A helical minibinder against glycine cleavage system H protein

A protein surface that mixes carboxylates with exposed hydrocarbon poses an awkward problem of recognition. A partner gains by covering the nonpolar groups, but pays for any charge or backbone group that it strips of water and leaves unpaired. The glycine cleavage system H protein from Bacillaceae presents such a surface, with glutamates scattered among nonpolar residues across its strands, loops and helices.

The target sequence is: MYHSKEHLWVKVDNSIATLGITDYAQSTLGEIVFLELPEVGTSTVKDASFGSIESVKITSELFSPINGQIVEVNTELEGSPELVNESPYDKGWLLKVKASNTEEIKELLNAEEYDNYVSKS

The starting design is a minibinder of 77 residues: MDPLLAQLRNDLMLMKEMLQEASGEEAEIIKRLMRALNVLIGEVKRGKDREEIKRKIREAFREFLEEMEAWERREAQ

Here is the predicted structure of the unmutated complex.
Amino acid sequence: MYHSKEHLWVKVDNSIATLGITDYAQSTLGEIVFLELPEVGTSTVKDASFGSIESVKITSELFSPINGQIVEVNTELEGSPELVNESPYDKGWLLKVKASNTEEIKELLNAEEYDNYVSKS
Amino acid sequence: MDPLLAQLRNDLMLMKEMLQEASGEEAEIIKRLMRALNVLIGEVKRGKDREEIKRKIREAFREFLEEMEAWERREAQ
């Protein structure tokens, strides 16, 4: 599993990358009340915003860790946004993206590097 | 912007503001409406039937008002 400095995790299987926010990010944001996510077929651009995530008190932009095309969006989060808090790495996934270049994903942070990154803030 | 999306987003923002001042059962009633509006935003984006979406908006608000009135009566006892 890989991570961005903008607190997204990336899990790759056969060029399909599943994206979500980390446990650190969901705990920092607090109770999630809704998300603004793009539609299937939309392109993602590395380091560009693809949507937003809103808690009771905070709105935060979501930045893509990768280039690709969205092939699936987790529409369960429309009625159950709390899944992002309860299950950030499993039921709380956001997008599935067909990665343009799976090799760029290896440039992201591994778990140890990410833990070190968040400990320094 | 799509006027129906704009309406739903404005309603969602108002409910989020109300939620900041709410707790307990009142907060749960507000959150139920917010989840319903969220689902309807998704339906607009996916091109679902617009008259059906408008009907569901009216139903969601009717249910919200009924729940809030019932809660208020219990609090007055």
């Amino acid at each position: 599993m890989y991570h961005s400095k903008e607190h997204l995790w990336v899990k790759v299987d056969n060029s399909i990358a599943t994206l979500g926010i980390t446990d650190y990010a969901q705990s920092t944001l607090g109770e999630i009340v809704f998300l603004e996510l793009p539609e299937v077929g939309t392109s993602t651009v590395k380091d560009a915003s693809f949507g937003s995530i809103e808690s009771v008190k905070i709105t935060s932009e979501l930045f893509s860790p990768i280039n690709g095309q969205i092939v699936e969006v987790n529409t369960e989060l429309e009625g159950s946004p709390e899944l992002v808090n309860e299950s950030p790495y499993d039921k709380g996934w956001l997008l599935k993206v067909k990665a343009s270049n799976t090799e760029e994903i290896k440039e992201l942070l591994n778990a140890e590097e990410y833990d070190n990154y968040v400990s320094k803030s | 912007m799509d006027p129906l999306l704009a309406q739903l987003r404005n309603d969602l923002m108002l409910m989020k503001e109300m939620l900041q001042e709410a707790s307990g059962e009142e907060a749960e009633i507000i959150k139920r409406l917010m989840r319903a509006l969220n689902v309807l935003i998704g339906e607009v984006k996916r091109g679902k039937d617009r008259e059906e979406i408008k009907r569901k908006i009216r139903e969601a608000f009717r249910e919200f008002l009924e729940e809030m009135e019932a809660w208020e009566r219990r609090e007055a006892q």

All structures and effects on binding described here are predicted by computation, and none has been measured at the bench.

The binder meets the target with two helices. On the first, Leu12 rests against target Phe34, Lys16 pairs with target Glu54, and Leu19 and Gln20 engage the target loop at Val56. On the second, Met34 and Asn38 cover target Val33 and Phe34, while Arg35 and Val39 face a helical stretch around target Gly79. Binder Lys31, Lys45 and Arg46 form salt bridges with target Glu31, Glu36 and Glu78, respectively. Each mutant carries one swap in the binder and is compared with the incumbent, the best design up to that point.

The M13R swap, on the first helix, is predicted to leave binding about the same. Met13 only grazes target Glu54, and the arginine finds no lasting partner. A positive charge near a carboxylate does not by itself make a salt bridge, and the starting design remains the incumbent.

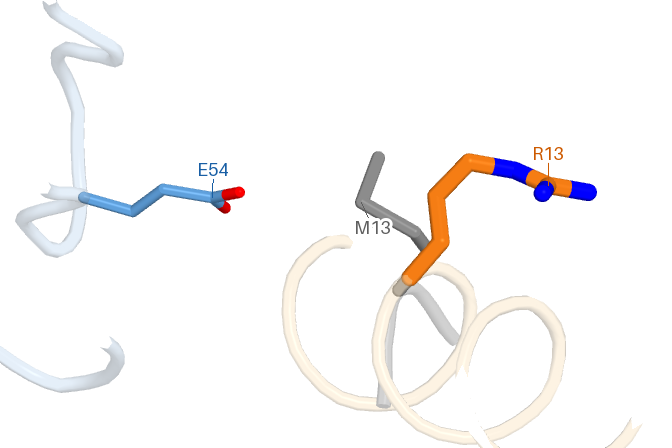
The M13R swap beside target Glu54, with the old side chain in gray, the new one in orange and the target's residues in blue. Only one of the repeated predictions is pictured each time, with dashes for its possible hydrogen bonds; the description keeps to bonds found in a majority of the models.

On the second helix, N38W is predicted to weaken binding greatly. Asn38 lies against target Phe34 and Glu78 and forms a hydrogen bond to the backbone of Glu78. With tryptophan there, the binder has no reliable placement on the target. The indole is probably too large for the space and unable to reproduce the bond made by the small amide.

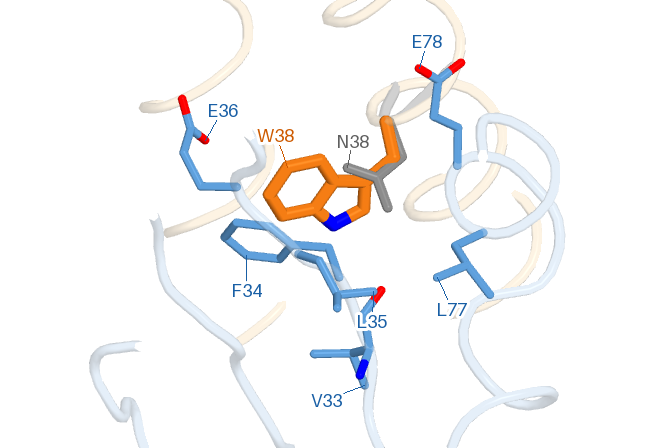
The N38W swap, overlaid on the incumbent's pose, among target Val33, Phe34, Leu35 and Glu78.

The K16Y mutant is predicted to weaken binding severely. Lys16 forms a salt bridge with target Glu54 and hydrogen bonds to target Thr59 and the backbone of Ser55, an arrangement well suited to an ammonium group that donates in several directions. The mutant's pose is uncertain, but a rigid, neutral phenol seems unlikely to serve the same partners.

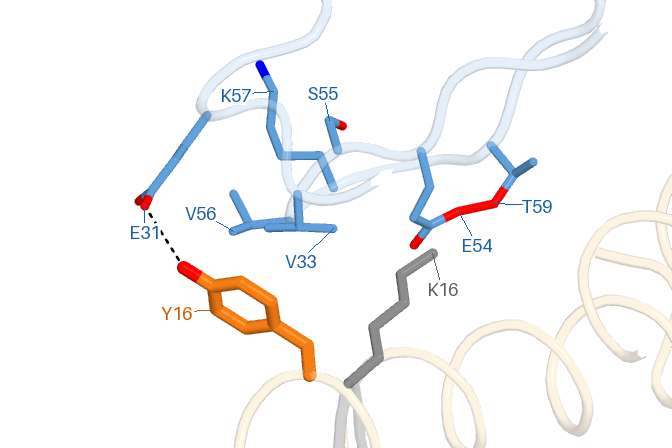
The K16Y swap with target Glu54, Ser55, Val56 and Thr59.

With N38I, binding is predicted to weaken sharply, and no dependable complex emerges. Isoleucine is much closer to asparagine in size than tryptophan is, yet its side chain cannot hydrogen bond to the backbone of target Glu78. Taken together, the two swaps suggest that this position needs polarity as well as a compact shape.

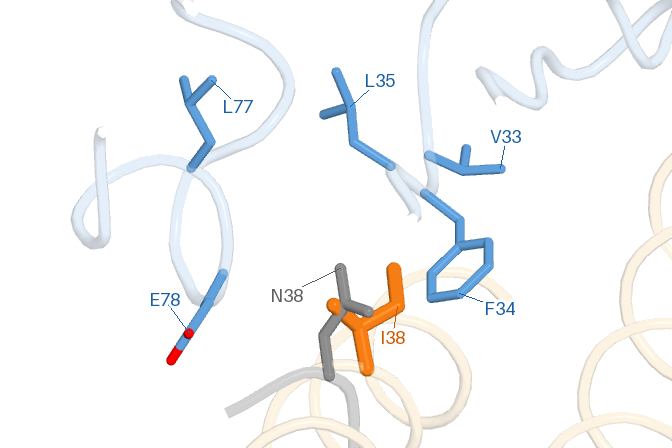
The N38I swap with target Val33, Phe34, Leu77 and Glu78.

Reversing a charge through R35E is predicted to weaken binding by a wide margin. Arg35 lies over target Gly79 and Pro81, whereas the glutamate mutant cannot be positioned with confidence. Target Glu78 and Glu82 flank this patch, so repulsion between carboxylates is a likely cause.

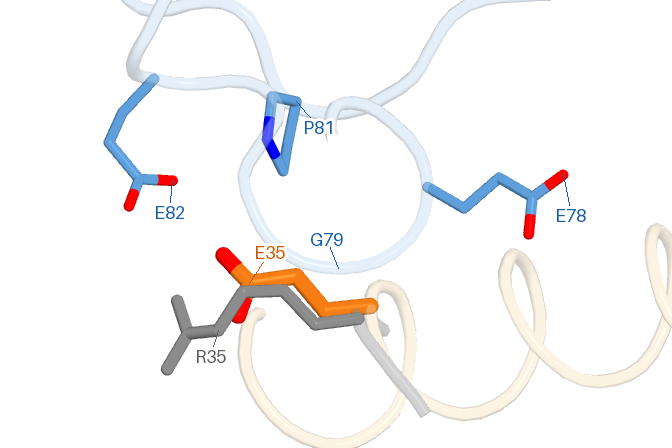
The R35E swap facing target Glu78, Gly79, Pro81 and Glu82.

The V39I swap is predicted to strengthen binding. Val39 touches only Glu78 of the target, while isoleucine, longer by one carbon, keeps that contact and reaches target Gly79. Because glycine has no side chain, it leaves backbone exposed for a nonpolar group to cover. This closer fit apparently outweighs the loss of the salt bridge between binder Lys45 and target Glu36, and the mutant becomes the incumbent.

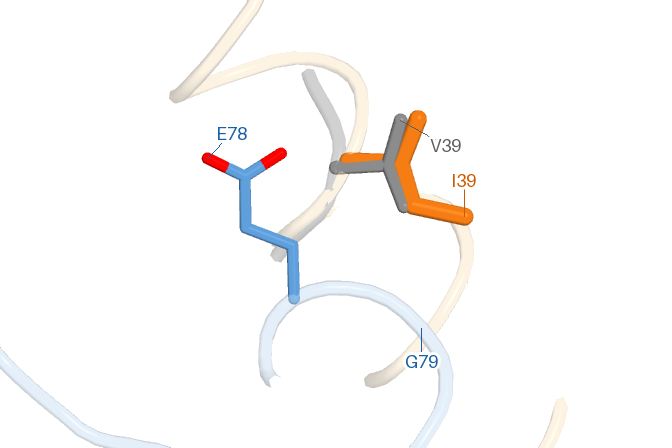
The V39I swap beside target Glu78 and Gly79.

Made in this new background, K16H is predicted to weaken binding greatly. The incumbent's lysine bonds to target Glu54 and Thr59, and the histidine mutant has no well-defined pose. Histidine is shorter and mostly uncharged at neutral pH. As with tyrosine, the result points to a need for the reach and charge of lysine.

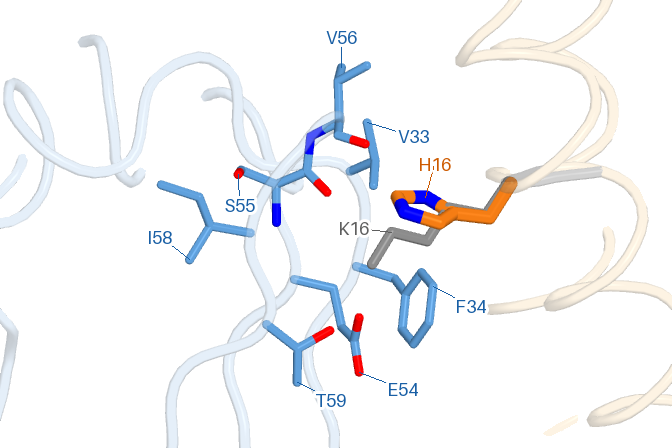
The K16H swap, overlaid on the incumbent's pose, near target Glu54, Ser55 and Thr59.

For I39F, binding is predicted to weaken steeply. Where Ile39 fits against target Glu78 and Gly79, phenylalanine merely brushes Glu78. The larger residue thus makes less contact, perhaps because its flat, rigid ring cannot settle onto this part of the target helix.

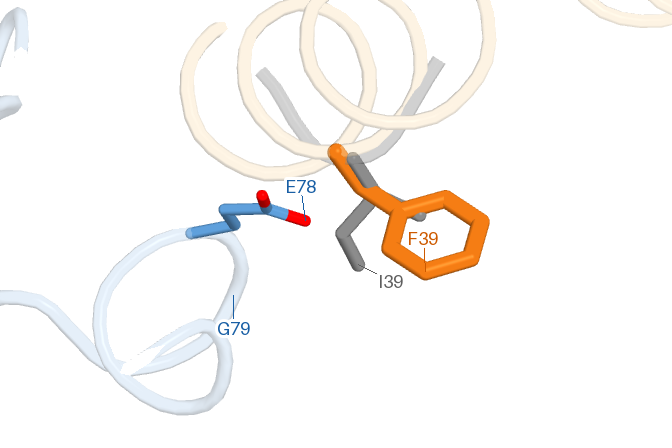
The I39F swap beside target Glu78 and Gly79.

At the same position, I39E is predicted to weaken binding, though less than the phenylalanine does. Glutamate still lies against target Glu78 and Gly79, so the contacts alone do not explain the loss. A plausible cost is that of holding a partly dehydrated carboxylate beside the one on Glu78. Ile39 stays.

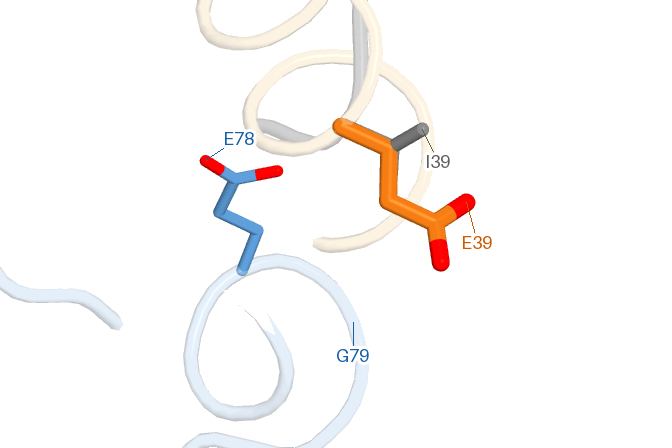
The I39E swap beside target Glu78 and Gly79.

The K31Y swap, on the second helix, is predicted to weaken binding severely. Lys31 runs alongside Glu31 in a target loop and forms a salt bridge with it. Tyrosine cannot supply the charge, and the mutant lacks a trustworthy pose, which suggests that the ion pair helps hold this part of the helix in register.

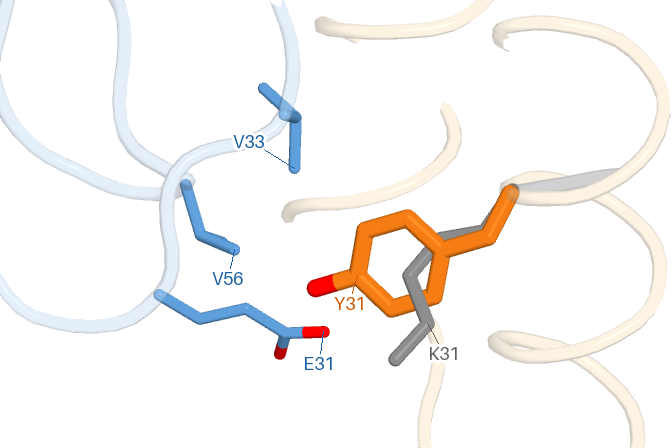
The K31Y swap, overlaid on the incumbent's pose, near target Glu31, Val33 and Val56.

Exchanging one cation for another, R35K is predicted to strengthen binding. Lysine preserves the contacts that arginine makes with target Gly79 and Pro81 and adds a salt bridge to target Glu82. Read alongside the glutamate mutant, this suggests that the patch favors a positive charge and that lysine places it better. The new incumbent carries both Lys35 and Ile39.

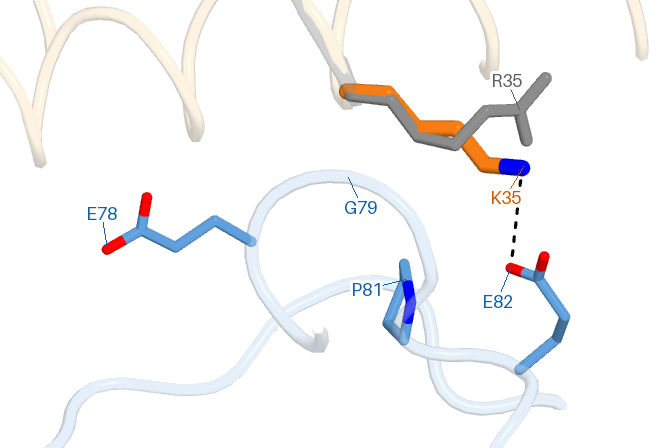
The R35K swap facing target Glu78, Gly79, Pro81 and Glu82.

On the first helix, L12R is predicted to strengthen binding. Leucine offers only nonpolar contact with Phe34 on a target strand. Arginine keeps contact with that ring and also forms a salt bridge with target Glu36, a double role that suits a hydrocarbon stem ending in a charged head.

Elsewhere, binder Lys16 comes against target Val56, and binder Asn38 and Lys45 gain hydrogen bonds to the target backbone at Val33 and Leu37, respectively. Some of the benefit may therefore come from a better seating of both helices. Arg12 joins Lys35 and Ile39 in the incumbent.

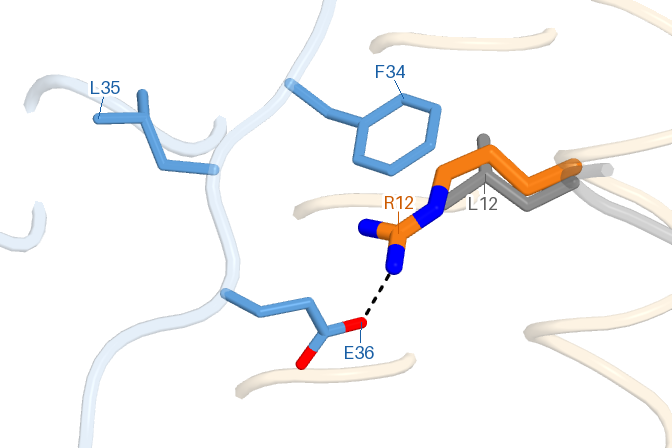
The L12R swap over target Phe34, Leu35 and Glu36.

The R12V mutant is predicted to weaken binding greatly. Valine still touches target Phe34 but gives up the salt bridge to Glu36. Binder Asn38 and Ile41 gain contact with that phenylalanine as binder Met34 loses it, and binder Lys45 loses its hydrogen bond to target Leu37 and its packing against Glu39. Covering the ring seems insufficient to make up for these losses, and Arg12 is retained.

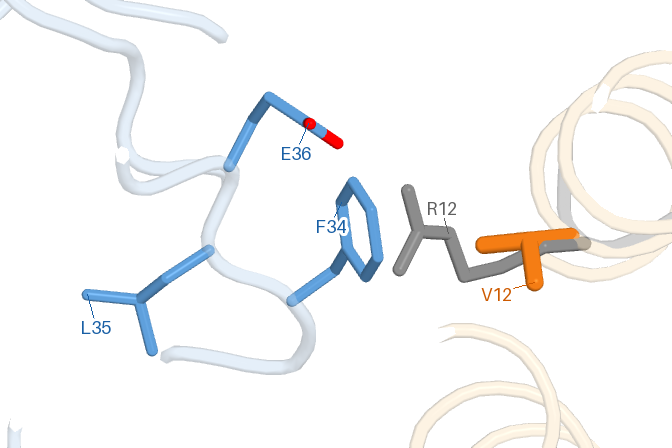
The R12V swap over target Phe34, Leu35 and Glu36.

Little change in binding is predicted for R9K, on the first helix. In the incumbent, Arg9 forms a salt bridge with target Glu36, and lysine does the same, so either cation appears adequate. Binder Lys45 loses its contacts with target Leu37 and Glu39 at no evident cost, implying that they contribute little. The incumbent keeps Arg9.

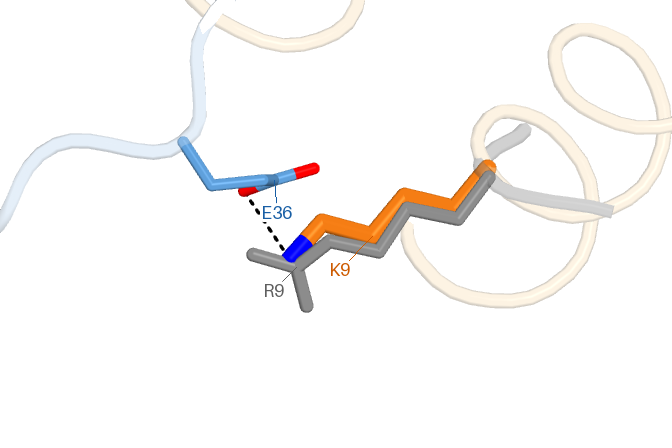
The R9K swap beside target Glu36.

With Q20W, predicted binding stays roughly level. Gln20 leans on target Val56 and hydrogen bonds to its backbone, while tryptophan keeps only the packing. The broader nonpolar surface may compensate, or the bond may be worth little here. The swap is not carried forward.

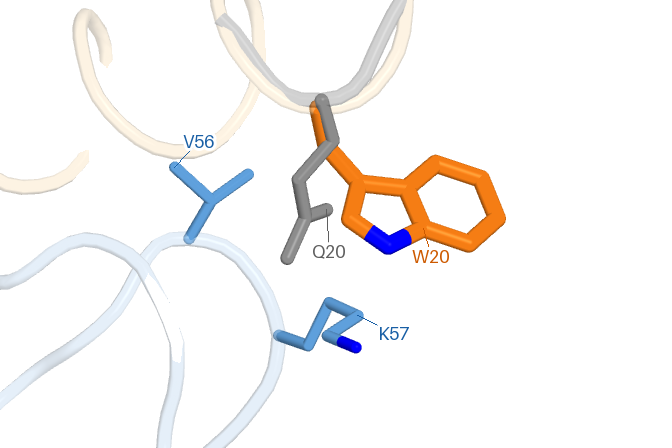
The Q20W swap beside target Val56 and Lys57.

Exchanging one cation for another, R12K is predicted to weaken binding sharply. Lysine stays against target Phe34, but pairs with target Glu54 in place of Glu36. As in the valine mutant, binder Asn38 and Ile41 gain contact with the ring and binder Met34 loses it. Leucine, valine and lysine all touch Phe34, all miss Glu36 and all fare worse than arginine. The likely inference is that the longer reach and forked head of arginine secure that particular partner, and Arg12 stays.

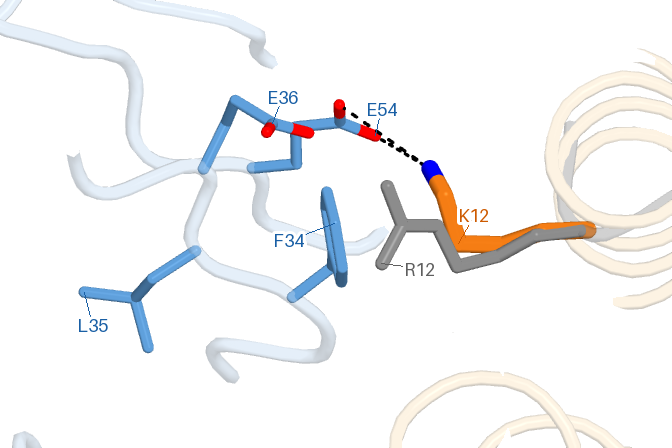
The R12K swap with target Phe34, Leu35, Glu36 and Glu54.

Repeated in the present incumbent, M13R is predicted to leave binding essentially unchanged. Methionine skims target Phe34 and Glu54, and arginine again makes no persistent contact. The position seems to remain marginal despite the change next to it, and Met13 is kept.

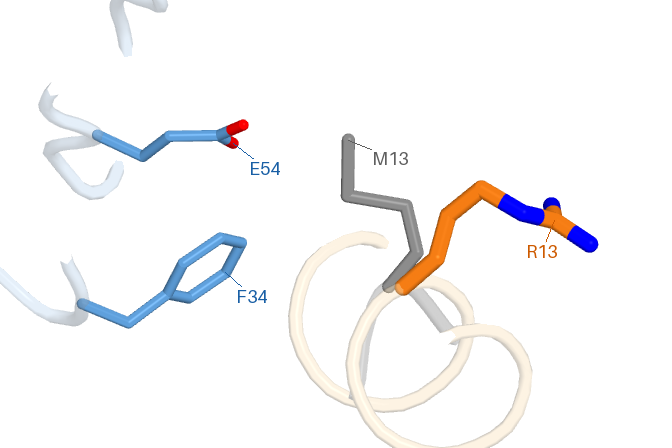
The M13R swap near target Phe34 and Glu54.

The best design overall combines L12R, R35K and V39I, which together are predicted to strengthen binding greatly over the start, with a confidently modelled interface. Its sequence is: MDPLLAQLRNDRMLMKEMLQEASGEEAEIIKRLMKALNILIGEVKRGKDREEIKRKIREAFREFLEEMEAWERREAQ

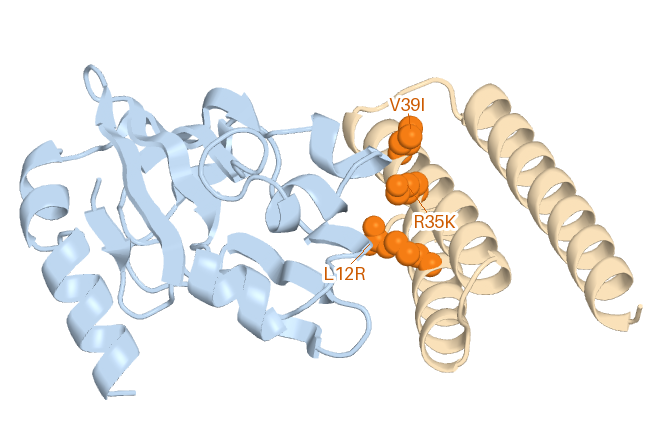
The whole final complex, with the target in pale blue, the binder in pale orange and the side chains that differ from the start as orange spheres.

The predictions favor a binder that covers target Val33, Phe34 and Val56 while delivering positive charges to particular glutamates around them. On the binder, position 12 prefers arginine, spanning target Phe34 and Glu36. Position 16 prefers lysine for the polar cluster of target Glu54, Ser55 and Thr59, and positions 31 and 35 prefer lysines for target Glu31 and Glu82. Position 38 favors the small amide of asparagine, bonded to the target backbone, and position 39 the moderate aliphatic bulk of isoleucine against target Glu78 and Gly79. Binder Leu19, Met34 and Arg46 also sit in the interface, although no swap tests their worth, while positions 9, 13 and 20 tolerate the swaps tried.

The same predictions argue against aromatic rings at binder positions 16, 31, 38 and 39, carboxylates at 35 and 39, and nonpolar replacements for Arg12 or Asn38. They also discourage treating lysine and arginine as equivalents: lysine is favored at 35, arginine at 12 and neither at 9, apparently according to which target carboxylate each can reach.